# Nanobody Contacts on a Bacterial RNA Methyltransferase

## The target and its site

The target is a bacterial RNA methyltransferase, or one domain of it; enzymes of this family add methyl groups to RNA. The binder is a nanobody, a single antibody domain that makes contact mainly through three loops, CDR1, CDR2 and CDR3. All structures and binding effects here are computed, none measured.

Target sequence: MAYDKKIAEQIREVLPPTTHIEERKMFGGIAFLLDGKMSVGVLNDVLVARVAPEDAEKLLSTKGVRPMDFTGRPMKGFLYVEQEAISTKAALKKWVDRSLSYTKSLPQKKKKR

Starting binder sequence: QVQLAETGGGLVQPGGARTLSCAASESISSINIMGWYRQAPGKPRELVAEIGIKGETYYGDSLKGRFTISRDNAANTVNLQMNNLAPEDTALYYCNALRTVRDEWYDYWGQGTQVTVSS

Predicted starting complex, target first:
């Protein structure tokens, strides 16, 4: 009802087998968290992809890709990816892998210091 | 750090009404999403309602039309009006805040307030 469960299942199918992924439903969507950090998600019928901010500027020229402003506020590196840009398993996996790679590079949220 | 305090829980008769209130330690106008979740014993925590910074709302599927979430900027609270309560609504109700800081999301949870529906 609030997110396309087929897209969510497709994400699960392409996740690396040893990746520590937590799923969290929020505001009618679902987020896939790597070490507590948002990486990919699904809202309605679009993929939410977190990428390096410098890559986001380049990726916005891709048909079906637009900035995410989910909470009324732009978030750097977060993109909506329309179904036309993830219409194959290979295309979806490329987006998921890109997002996981970027998220893995980020500092841990719970780090004390 | 956002601290959340729920009030308004308690015992209520079937068919009754109750309003839960969530006070925040920060201005609610600076919090991206606030919401209510509930957890009954032995069940997973489930979404009840969410309200965004611009007033947009989302409700859990099982709650159609009986519950209303709202913001009270003057009181700095987010409220959940619950009507026509039934025993299946018995649960610990949690306030949640989702706030973005430097392009990362952070969850904050209250301690919860118990709502018990019994005759």
């Amino acid at each position: 009802m609030a997110y396309d469960k087929k897209i969510a299942e497709q994400i699960r199918e392409v996740l690396p087998p040893t990746t520590h992924i937590e799923e969290r439903k929020m505001f009618g969507g679902i987020a896939f968290l790597l070490d507590g950090k948002m990486s990919v998600g699904v809202l309605n019928d679009v993929l939410v992809a977190r990428v390096a901010p410098e890559d986001a500027e380049k990726l916005l020229s891709t048909k079906g890709v637009r900035p995410m402003d989910f909470t009324g506020r732009p978030m750097k590196g977060f993109l909506y990816v329309e179904q036309e840009a993830i219409s194959t398993k290979a295309a979806l996996k490329k987006w998921v892998d890109r997002s996981l790679s970027y998220t893995k590079s980020l500092p841990q949220k719970k780090k004390k210091r | 750090q956002v601290q959340l305090a729920e009030t308004g829980g308690g015992l209520v008769q079937p068919g009754g009404a109750r309003t839960l209130s969530c006070a925040a330690s920060e201005s609610i106008s600076s919090i991206n999403i606030m919401g209510w979740y509930r957890q009954a014993p032995g069940k997973p925590r489930e979404l009840v309602a969410e309200i965004g910074i611009k007033g947009e709302t989302y409700y859990g599927d099982s709650l159609k039309g009986r519950f209303t979430i709202s913001r009270d900027n003057a009181a700095n609270t987010v409220n959940l009006q619950m009507n026509n309560l039934a025993p299946e609504d018995t649960a610990l109700y949690y306030c949640n805040a989702l706030r973005t800081v430097r392009d990362e999301w952070y969850d904050y949870w209250g301690q919860g307030t118990q709502v018990t529906v019994s005759s």

Residues are numbered sequentially along each chain. The target's site combines strands and loops, with greasy side chains (Met26, Phe27, Met38, Phe70) set among basic ones (Arg24, Lys37, Arg50, Lys109). In the starting model, the binder's Ile33 in CDR1 and Glu50, Glu56 and Tyr58 in CDR2 gather around target Phe27. The binder's CDR3 covers the rest: Trp105 lies among target methionines and phenylalanines, Glu104 pairs with Arg50, and Asp107 pairs with Arg24. This design is the first baseline.

## The tip of CDR3

Round 1 tests the replacement Trp105 to Arg in CDR3. Under this variant, interaction with the target is predicted to be strongly disfavoured, and the baseline stays. In the baseline, Trp105 packs against the target's Met38, Met68, Phe70, Met75 and Phe78, and its backbone hydrogen-bonds to Lys109. With Arg105 the model finds no reliable placement. A likely reason is that a charged side chain suits this greasy, partly basic surface poorly.

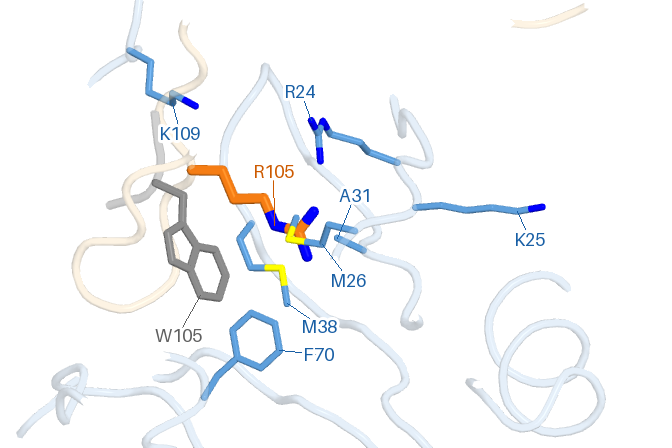
Trp105 to Arg, with the old side chain gray, the new one orange and target residues including Met38, Phe70 and Lys109 blue; the variant is laid onto the earlier pose. Throughout, dashed lines are the polar contacts of just the one model drawn; some don't hold up in repeat predictions, and the text doesn't count them.

Round 2 tests Thr100 to Ser, also in CDR3. With this replacement, the binder is predicted to bind the target far less tightly, so the baseline is unchanged. Thr100 packs on the target's Met75, whereas the serine variant yields no dependable pose. Serine is smaller and lacks threonine's methyl group, which may weaken that contact, but one contact hardly explains so large a fall.

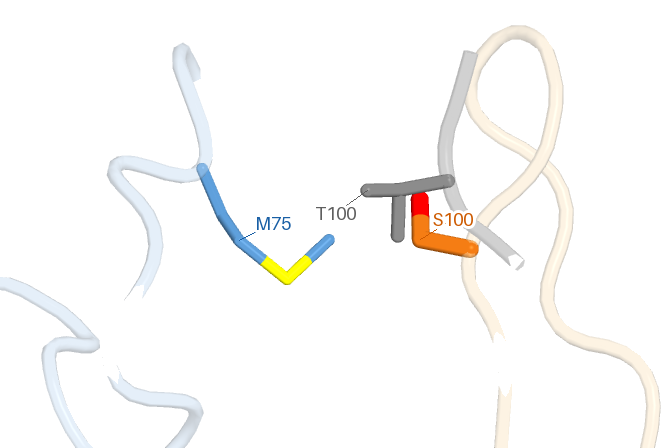
Thr100 to Ser, shown with target Met75.

Round 3 tests Arg102 to Asp, close to the CDR3 tip. The predicted outcome for engagement of the target is an improvement, and Asp102 enters the baseline. Arg102 has no steady contact with the target; Asp102 comes only marginally near the target's Lys110. The contact is slight, but exchanging a positive charge for a negative one plausibly suits the target's lysine-rich tail.

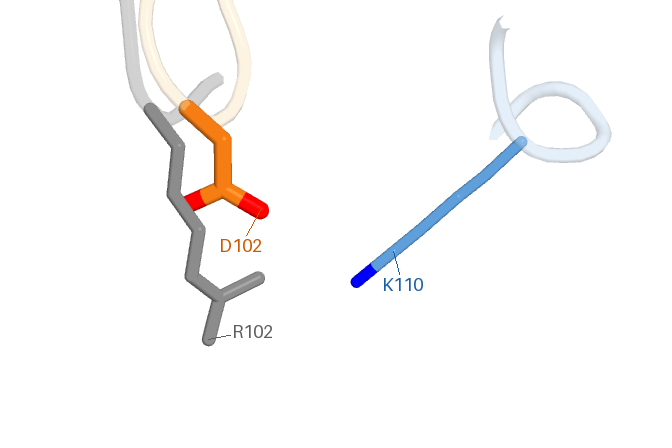
Arg102 to Asp, shown with target Lys110.

Round 4 tests Glu104 to Val, two positions along. Introducing it is predicted to raise affinity for the target, and Val104 joins Asp102 in the baseline. Glu104 packs on the target's Lys37 and Lys109 and forms a salt bridge with Arg50. Val104 keeps both lysine contacts and adds Gly36, while the pose shifts and the binder's Asp103 takes over the salt bridge with Arg50. Binder residues Ile33 and Trp105 both gain packing on Met26, although Asn32 loses Thr71, Ile33 loses Phe70 and Glu50 loses Met26. The small nonpolar side chain appears to suit this spot once Asp103 answers the arginine's charge.

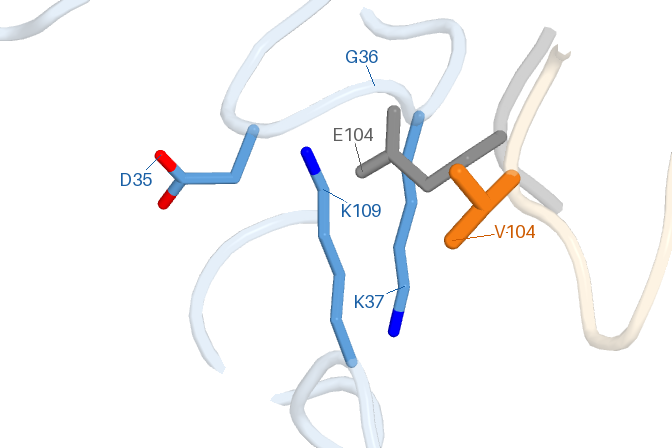
Glu104 to Val, shown with target Asp35, Gly36, Lys37 and Lys109; the old binder is laid onto the new pose.

Round 5 tests Asp103 to Asn, at the residue now paired with Arg50. The replacement is predicted to be highly unfavorable for binding, and the baseline keeps Asp103. In the baseline, Asp103 packs on the target's Lys37 and holds the salt bridge with Arg50. Asn103 still packs on Lys37 and hydrogen-bonds to Arg50, but the charge pairing is gone, and Trp105 also loses its packing on Leu33. The inference is that a hydrogen bond alone is a poor substitute for a full negative charge here.

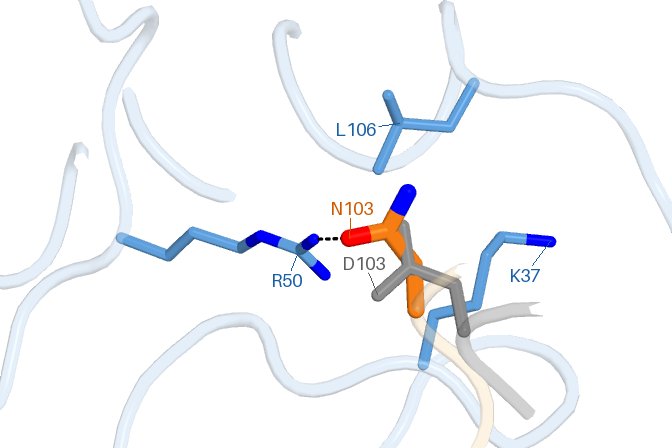
Asp103 to Asn, shown with target Lys37, Arg50 and Leu106.

Round 6 tests Leu98 to Tyr, nearer the start of CDR3. Under this variant, interaction with the target is predicted to be greatly disfavoured, so Leu98 remains in the baseline. Leu98 packs on the target's Arg24; Tyr98 makes only marginal contact with Arg24 and Lys25. The pose shifts, and the hydrogen bond from the binder's Tyr37 to Arg24 disappears. Tyrosine's greater bulk probably does not fit the space that leucine fills.

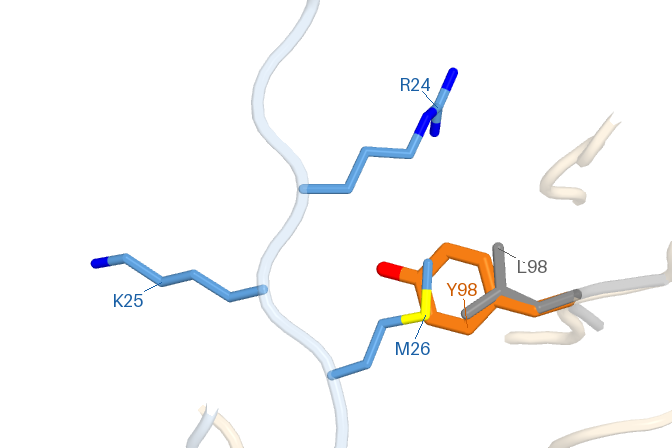
Leu98 to Tyr, shown with target Arg24, Lys25 and Met26.

## CDR1 and CDR2 around Phe27

Round 7 makes two replacements together, Ile33 to Trp in CDR1 and Ile51 to Val in CDR2. With the pair, the binder is predicted to bind the target far less tightly, and neither enters the baseline. Ile33 packs on the target's Met26 and Phe27, while Ile51 only grazes Phe27. The double variant has no trustworthy pose. The much larger tryptophan may crowd the contact at position 33, but the two effects cannot be separated.

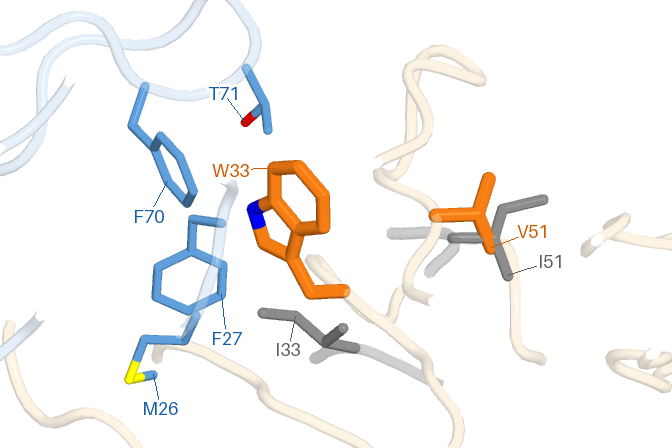
Ile33 to Trp and Ile51 to Val, shown with target Met26, Phe27, Phe70 and Thr71.

Round 8 tests Thr57 to Phe in CDR2. The predicted outcome for engagement of the target is essentially no change, and the baseline keeps Thr57. Both threonine and phenylalanine sit at the margin of the target's Phe27 without settling against it. An added aromatic ring probably contributes little when it does not gain a firm contact.

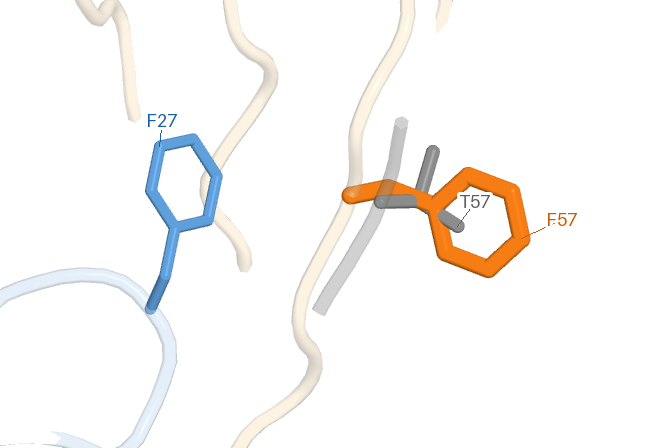
Thr57 to Phe, shown with target Phe27.

## The Arg24 contact

Round 9 tests Asp107 to Ser, toward the end of CDR3. Introducing it is predicted to lower affinity for the target, so the baseline retains Asp107. Asp107 forms a salt bridge with the target's Arg24. Ser107 manages a hydrogen bond to the same arginine, but the hydrogen bonds to Arg24 from the binder's Tyr37 and Asn96 are lost. Serine carries no charge, which likely leaves Arg24 less well satisfied.

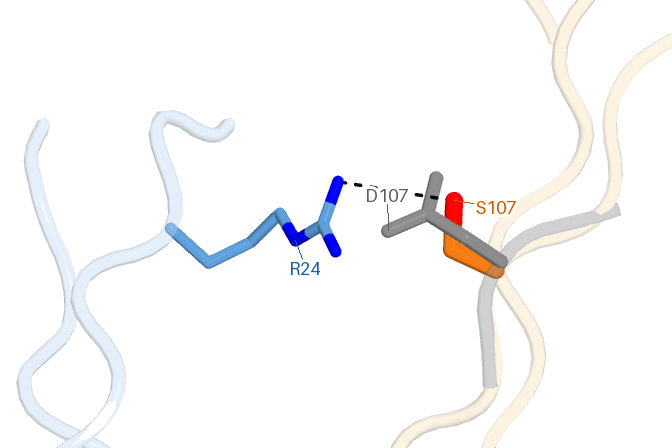
Asp107 to Ser, shown with target Arg24.

## CDR2 from Phe27 to Arg73

Round 10 tests Glu50 to Ile, at the start of CDR2. The replacement is predicted to be very unfavorable for binding, and Glu50 stays in the baseline. The side chain of Glu50 packs on the target's Phe27 and hydrogen-bonds to that residue's backbone. With Ile50 the model offers no convincing pose. Isoleucine could still pack against a phenylalanine, but its side chain cannot form the hydrogen bond, a probable cause of the loss.

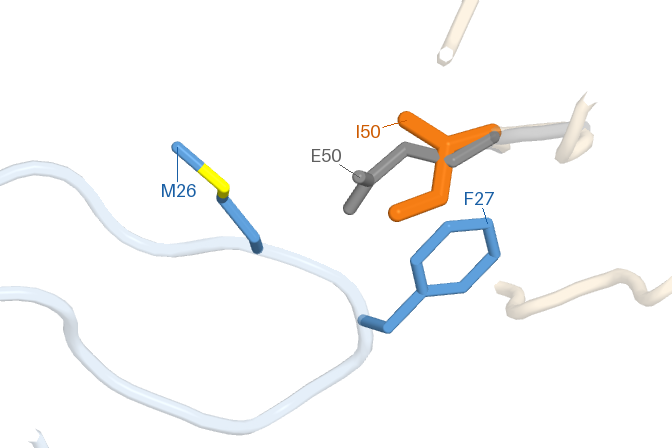
Glu50 to Ile, shown with target Met26 and Phe27; the variant is laid onto the earlier pose.

Round 11 tests Lys54 to Tyr, farther along CDR2. Under this variant, interaction with the target is predicted to be favoured, and Tyr54 enters the baseline. The side chain of Lys54 hydrogen-bonds to the backbone of the target's Thr71. Tyr54 instead packs on Thr71 and Arg73 and hydrogen-bonds to Arg73; elsewhere, the binder's Gln1 gains packing on Arg113. A plausible reason is that tyrosine offers an aromatic surface and a polar group to the arginine without bringing a second positive charge.

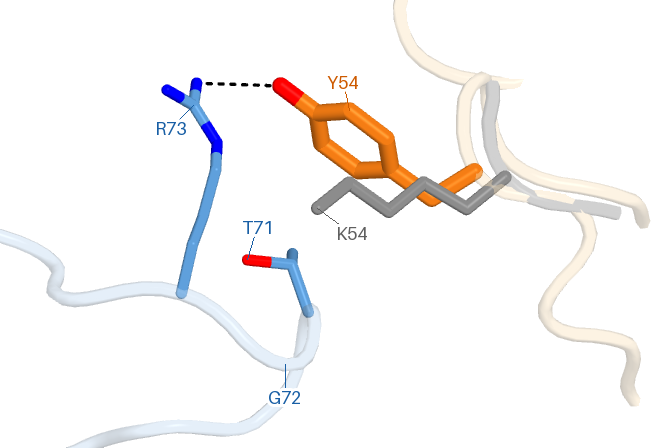
Lys54 to Tyr, shown with target Thr71, Gly72 and Arg73.

Round 12 tests Glu56 to Gln, two positions on. With this replacement, the binder is predicted to bind the target about as tightly as before, and the baseline keeps Glu56. Glu56 packs on the target's Phe27 and Phe70; Gln56 still packs on Phe27 but exchanges Phe70 for Thr71. Neither side chain pairs with a target charge, so it is reasonable that losing the negative charge matters little.

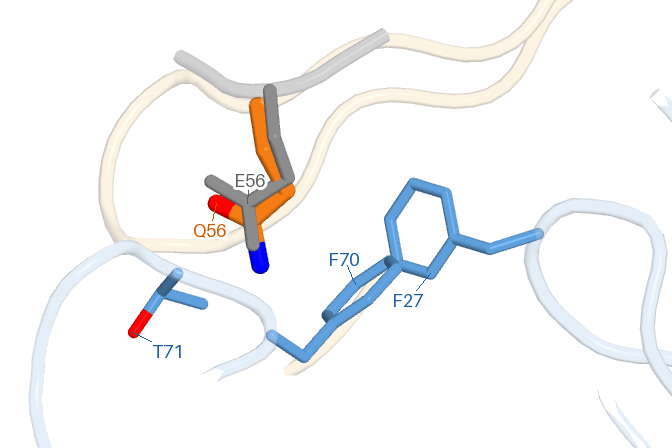
Glu56 to Gln, shown with target Phe27, Phe70 and Thr71.

Round 13 returns to position 54 with Tyr54 to Arg. The predicted outcome for engagement of the target is a loss, and Tyr54 remains. Tyr54 packs on the target's Thr71 and Arg73 and hydrogen-bonds to Arg73. Arg54 keeps the Thr71 contact but sets its positive charge close to that of Arg73. Repulsion between like charges is the likely penalty.

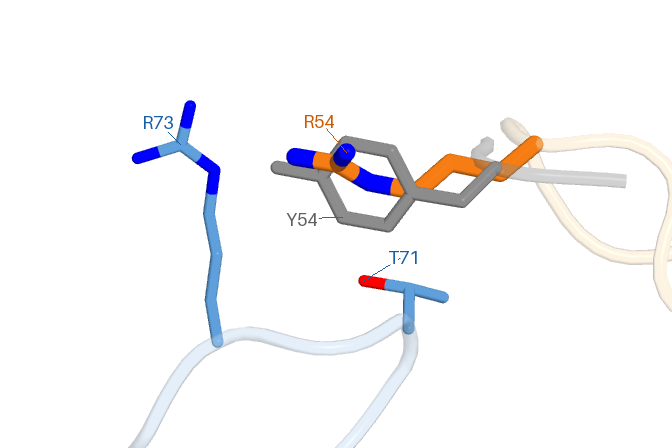
Tyr54 to Arg, shown with target Thr71 and Arg73.

Round 14 tests Tyr58 to Lys, at the far end of CDR2. Introducing it is predicted to lower affinity for the target severely, so the baseline is unchanged. Tyr58 packs on the target's Phe27 and Gly28, but the lysine variant gives no pose worth relying on. Lysine lacks the aromatic ring that tyrosine presents to Phe27, which probably accounts for at least part of the loss.

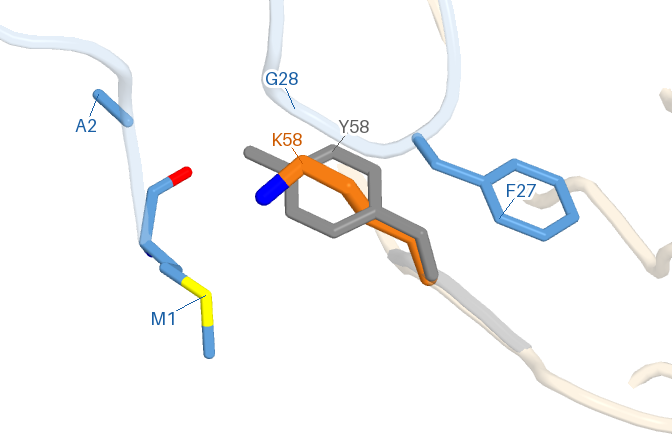
Tyr58 to Lys, shown with target Met1, Ala2, Phe27 and Gly28; the variant is laid onto the earlier pose.

Round 15 combines Ile51 to Phe in CDR2 with Thr100 to Ile in CDR3. The pair is predicted to be favorable for binding, and both replacements enter the baseline. Residue 51 grazes the target's Phe27 before and after, and residue 100 has no steady target contact in either model. The gains lie elsewhere: Glu50 packs on Met26, and Trp105 on Arg24 and Ala31. Gln1 loses Arg113, and Tyr37 loses its hydrogen bond to Arg24. The direct contacts do not explain the improvement, nor can it be assigned to either replacement.

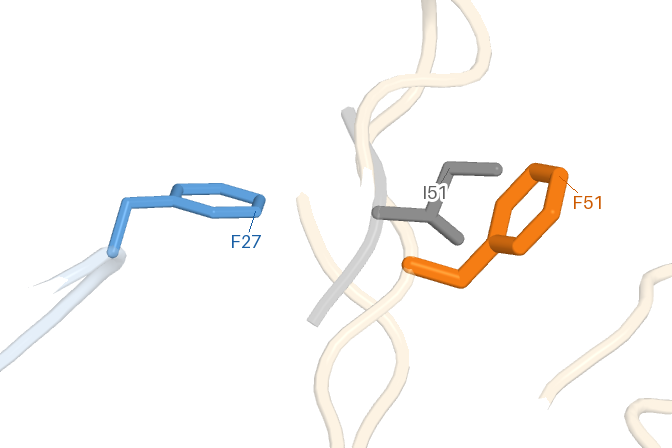
Ile51 to Phe, from the round that also carries Thr100 to Ile, shown with target Phe27.

## CDR3 from base to tip

Round 16 returns to position 105 with Trp105 to Asn. Under this variant, interaction with the target is predicted to be heavily disfavoured, and Trp105 stays. It now packs on the target's Arg24, Met26, Ala31, Leu33 and Met38, with a backbone-to-backbone hydrogen bond to Gly36. Asn105 leaves the model without a credible pose. A small polar side chain cannot replace tryptophan's broad nonpolar surface, the likely reason for the fall.

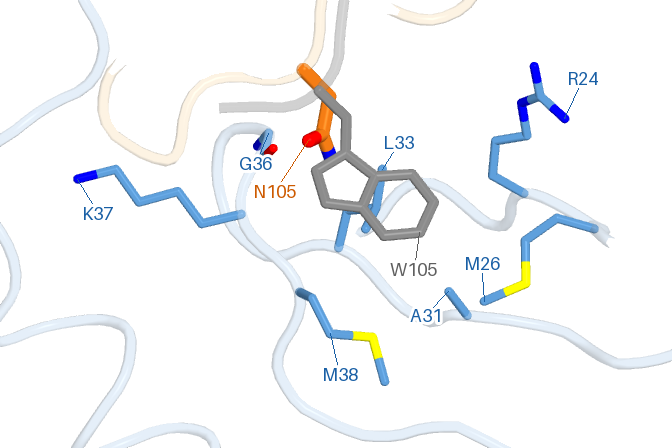
Trp105 to Asn, shown with target Met26, Ala31, Leu33, Gly36 and Met38 among others; the variant is laid onto the earlier pose.

Round 17 tests Asn96 to Pro, at the base of CDR3. With this replacement, the binder is predicted to bind the target far less tightly, and the baseline keeps Asn96. Asn96 hydrogen-bonds to the target's Arg24; Pro96 packs on Phe27 instead, in a different overall pose. Proline's side chain cannot hydrogen-bond, so the loss of the Arg24 contact probably contributes.

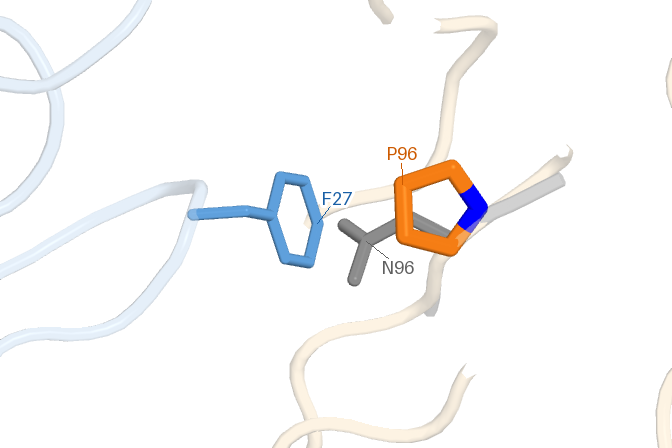
Asn96 to Pro, shown with target Phe27; the old binder is laid onto the new pose.

Round 18 returns to position 107 with Asp107 to Leu. The predicted outcome for engagement of the target is a large loss, and Asp107 remains. Its salt bridge with the target's Arg24 has no counterpart in the leucine variant, for which no firm pose emerges. Leucine offers neither charge nor hydrogen bonding to the arginine, a probable source of the damage.

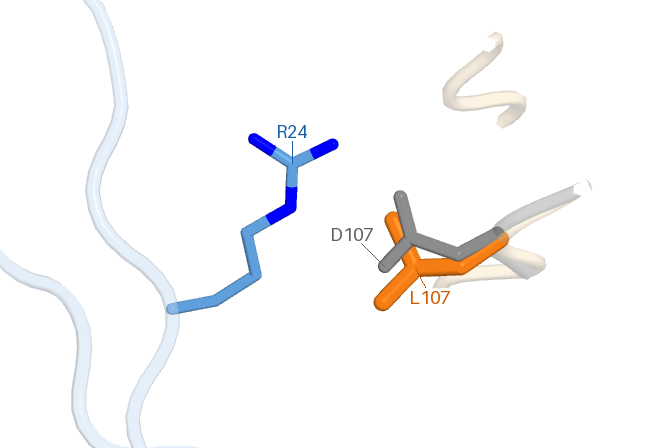
Asp107 to Leu, shown with target Arg24; the variant is laid onto the earlier pose.

Round 19 returns to position 98 with Leu98 to Phe. Introducing it is predicted to lower affinity for the target sharply, so Leu98 is retained. Leu98 packs on the target's Arg24, whereas Phe98 packs on Met26, and Trp105 loses its own packing on Arg24. The bulkier ring probably disturbs the neighbouring contacts, even though it finds a greasy partner.

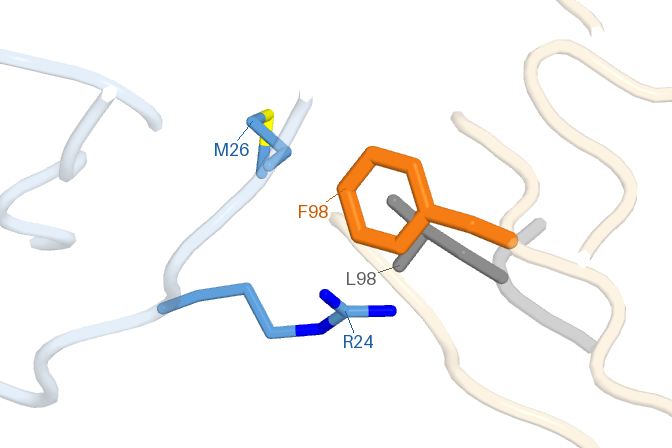
Leu98 to Phe, shown with target Arg24 and Met26.

The best design overall is therefore the baseline set in round 15, carrying Phe51, Tyr54, Ile100, Asp102 and Val104. It is predicted to bind far better than the starting design, with a confidently modelled interface.

Final binder sequence: QVQLAETGGGLVQPGGARTLSCAASESISSINIMGWYRQAPGKPRELVAEFGIYGETYYGDSLKGRFTISRDNAANTVNLQMNNLAPEDTALYYCNALRIVDDVWYDYWGQGTQVTVSS

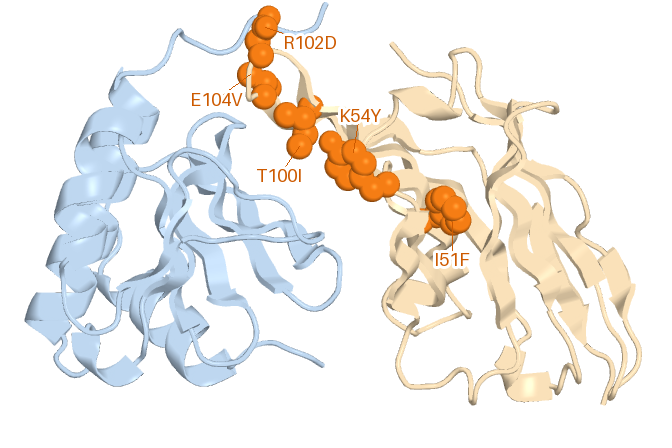
The whole final complex, with the target pale blue, the binder pale orange and the side chains that differ from the start as orange spheres.

## What this target wants from a binder

The predictions favor a broad aromatic side chain at binder position 105, set among the target's Met26, Ala31, Leu33 and Met38; both arginine and asparagine are strongly disfavoured there. Beside it, position 98 favors leucine, since both larger aromatic replacements fare far worse.

The target's arginines call for matched partners. Asp103 suits Arg50 and Asp107 suits Arg24, and uncharged replacements at either position are predicted to cost binding. Asn96 adds a hydrogen bond to Arg24 that proline cannot supply. Around Phe27, the predictions favor Tyr58 for its ring and Glu50 for its hydrogen bond to the backbone. Ile33 also packs there, but its only test is coupled to a change at position 51.

At position 54, tyrosine is favored over both lysine and arginine near Arg73. Valine at 104 and aspartate at 102 are also favored, the latter with little direct contact to explain it. Positions 56 and 57 tolerate the single replacement tried at each. Phe51 and Ile100 are favored only as a pair, and Thr100 to Ser is strongly disfavoured in the starting design, so position 100 matters in ways its contacts do not fully reveal.

The main things to avoid are added positive charge near the target's basic residues, loss of the aspartates that answer its arginines, and excess bulk at position 98.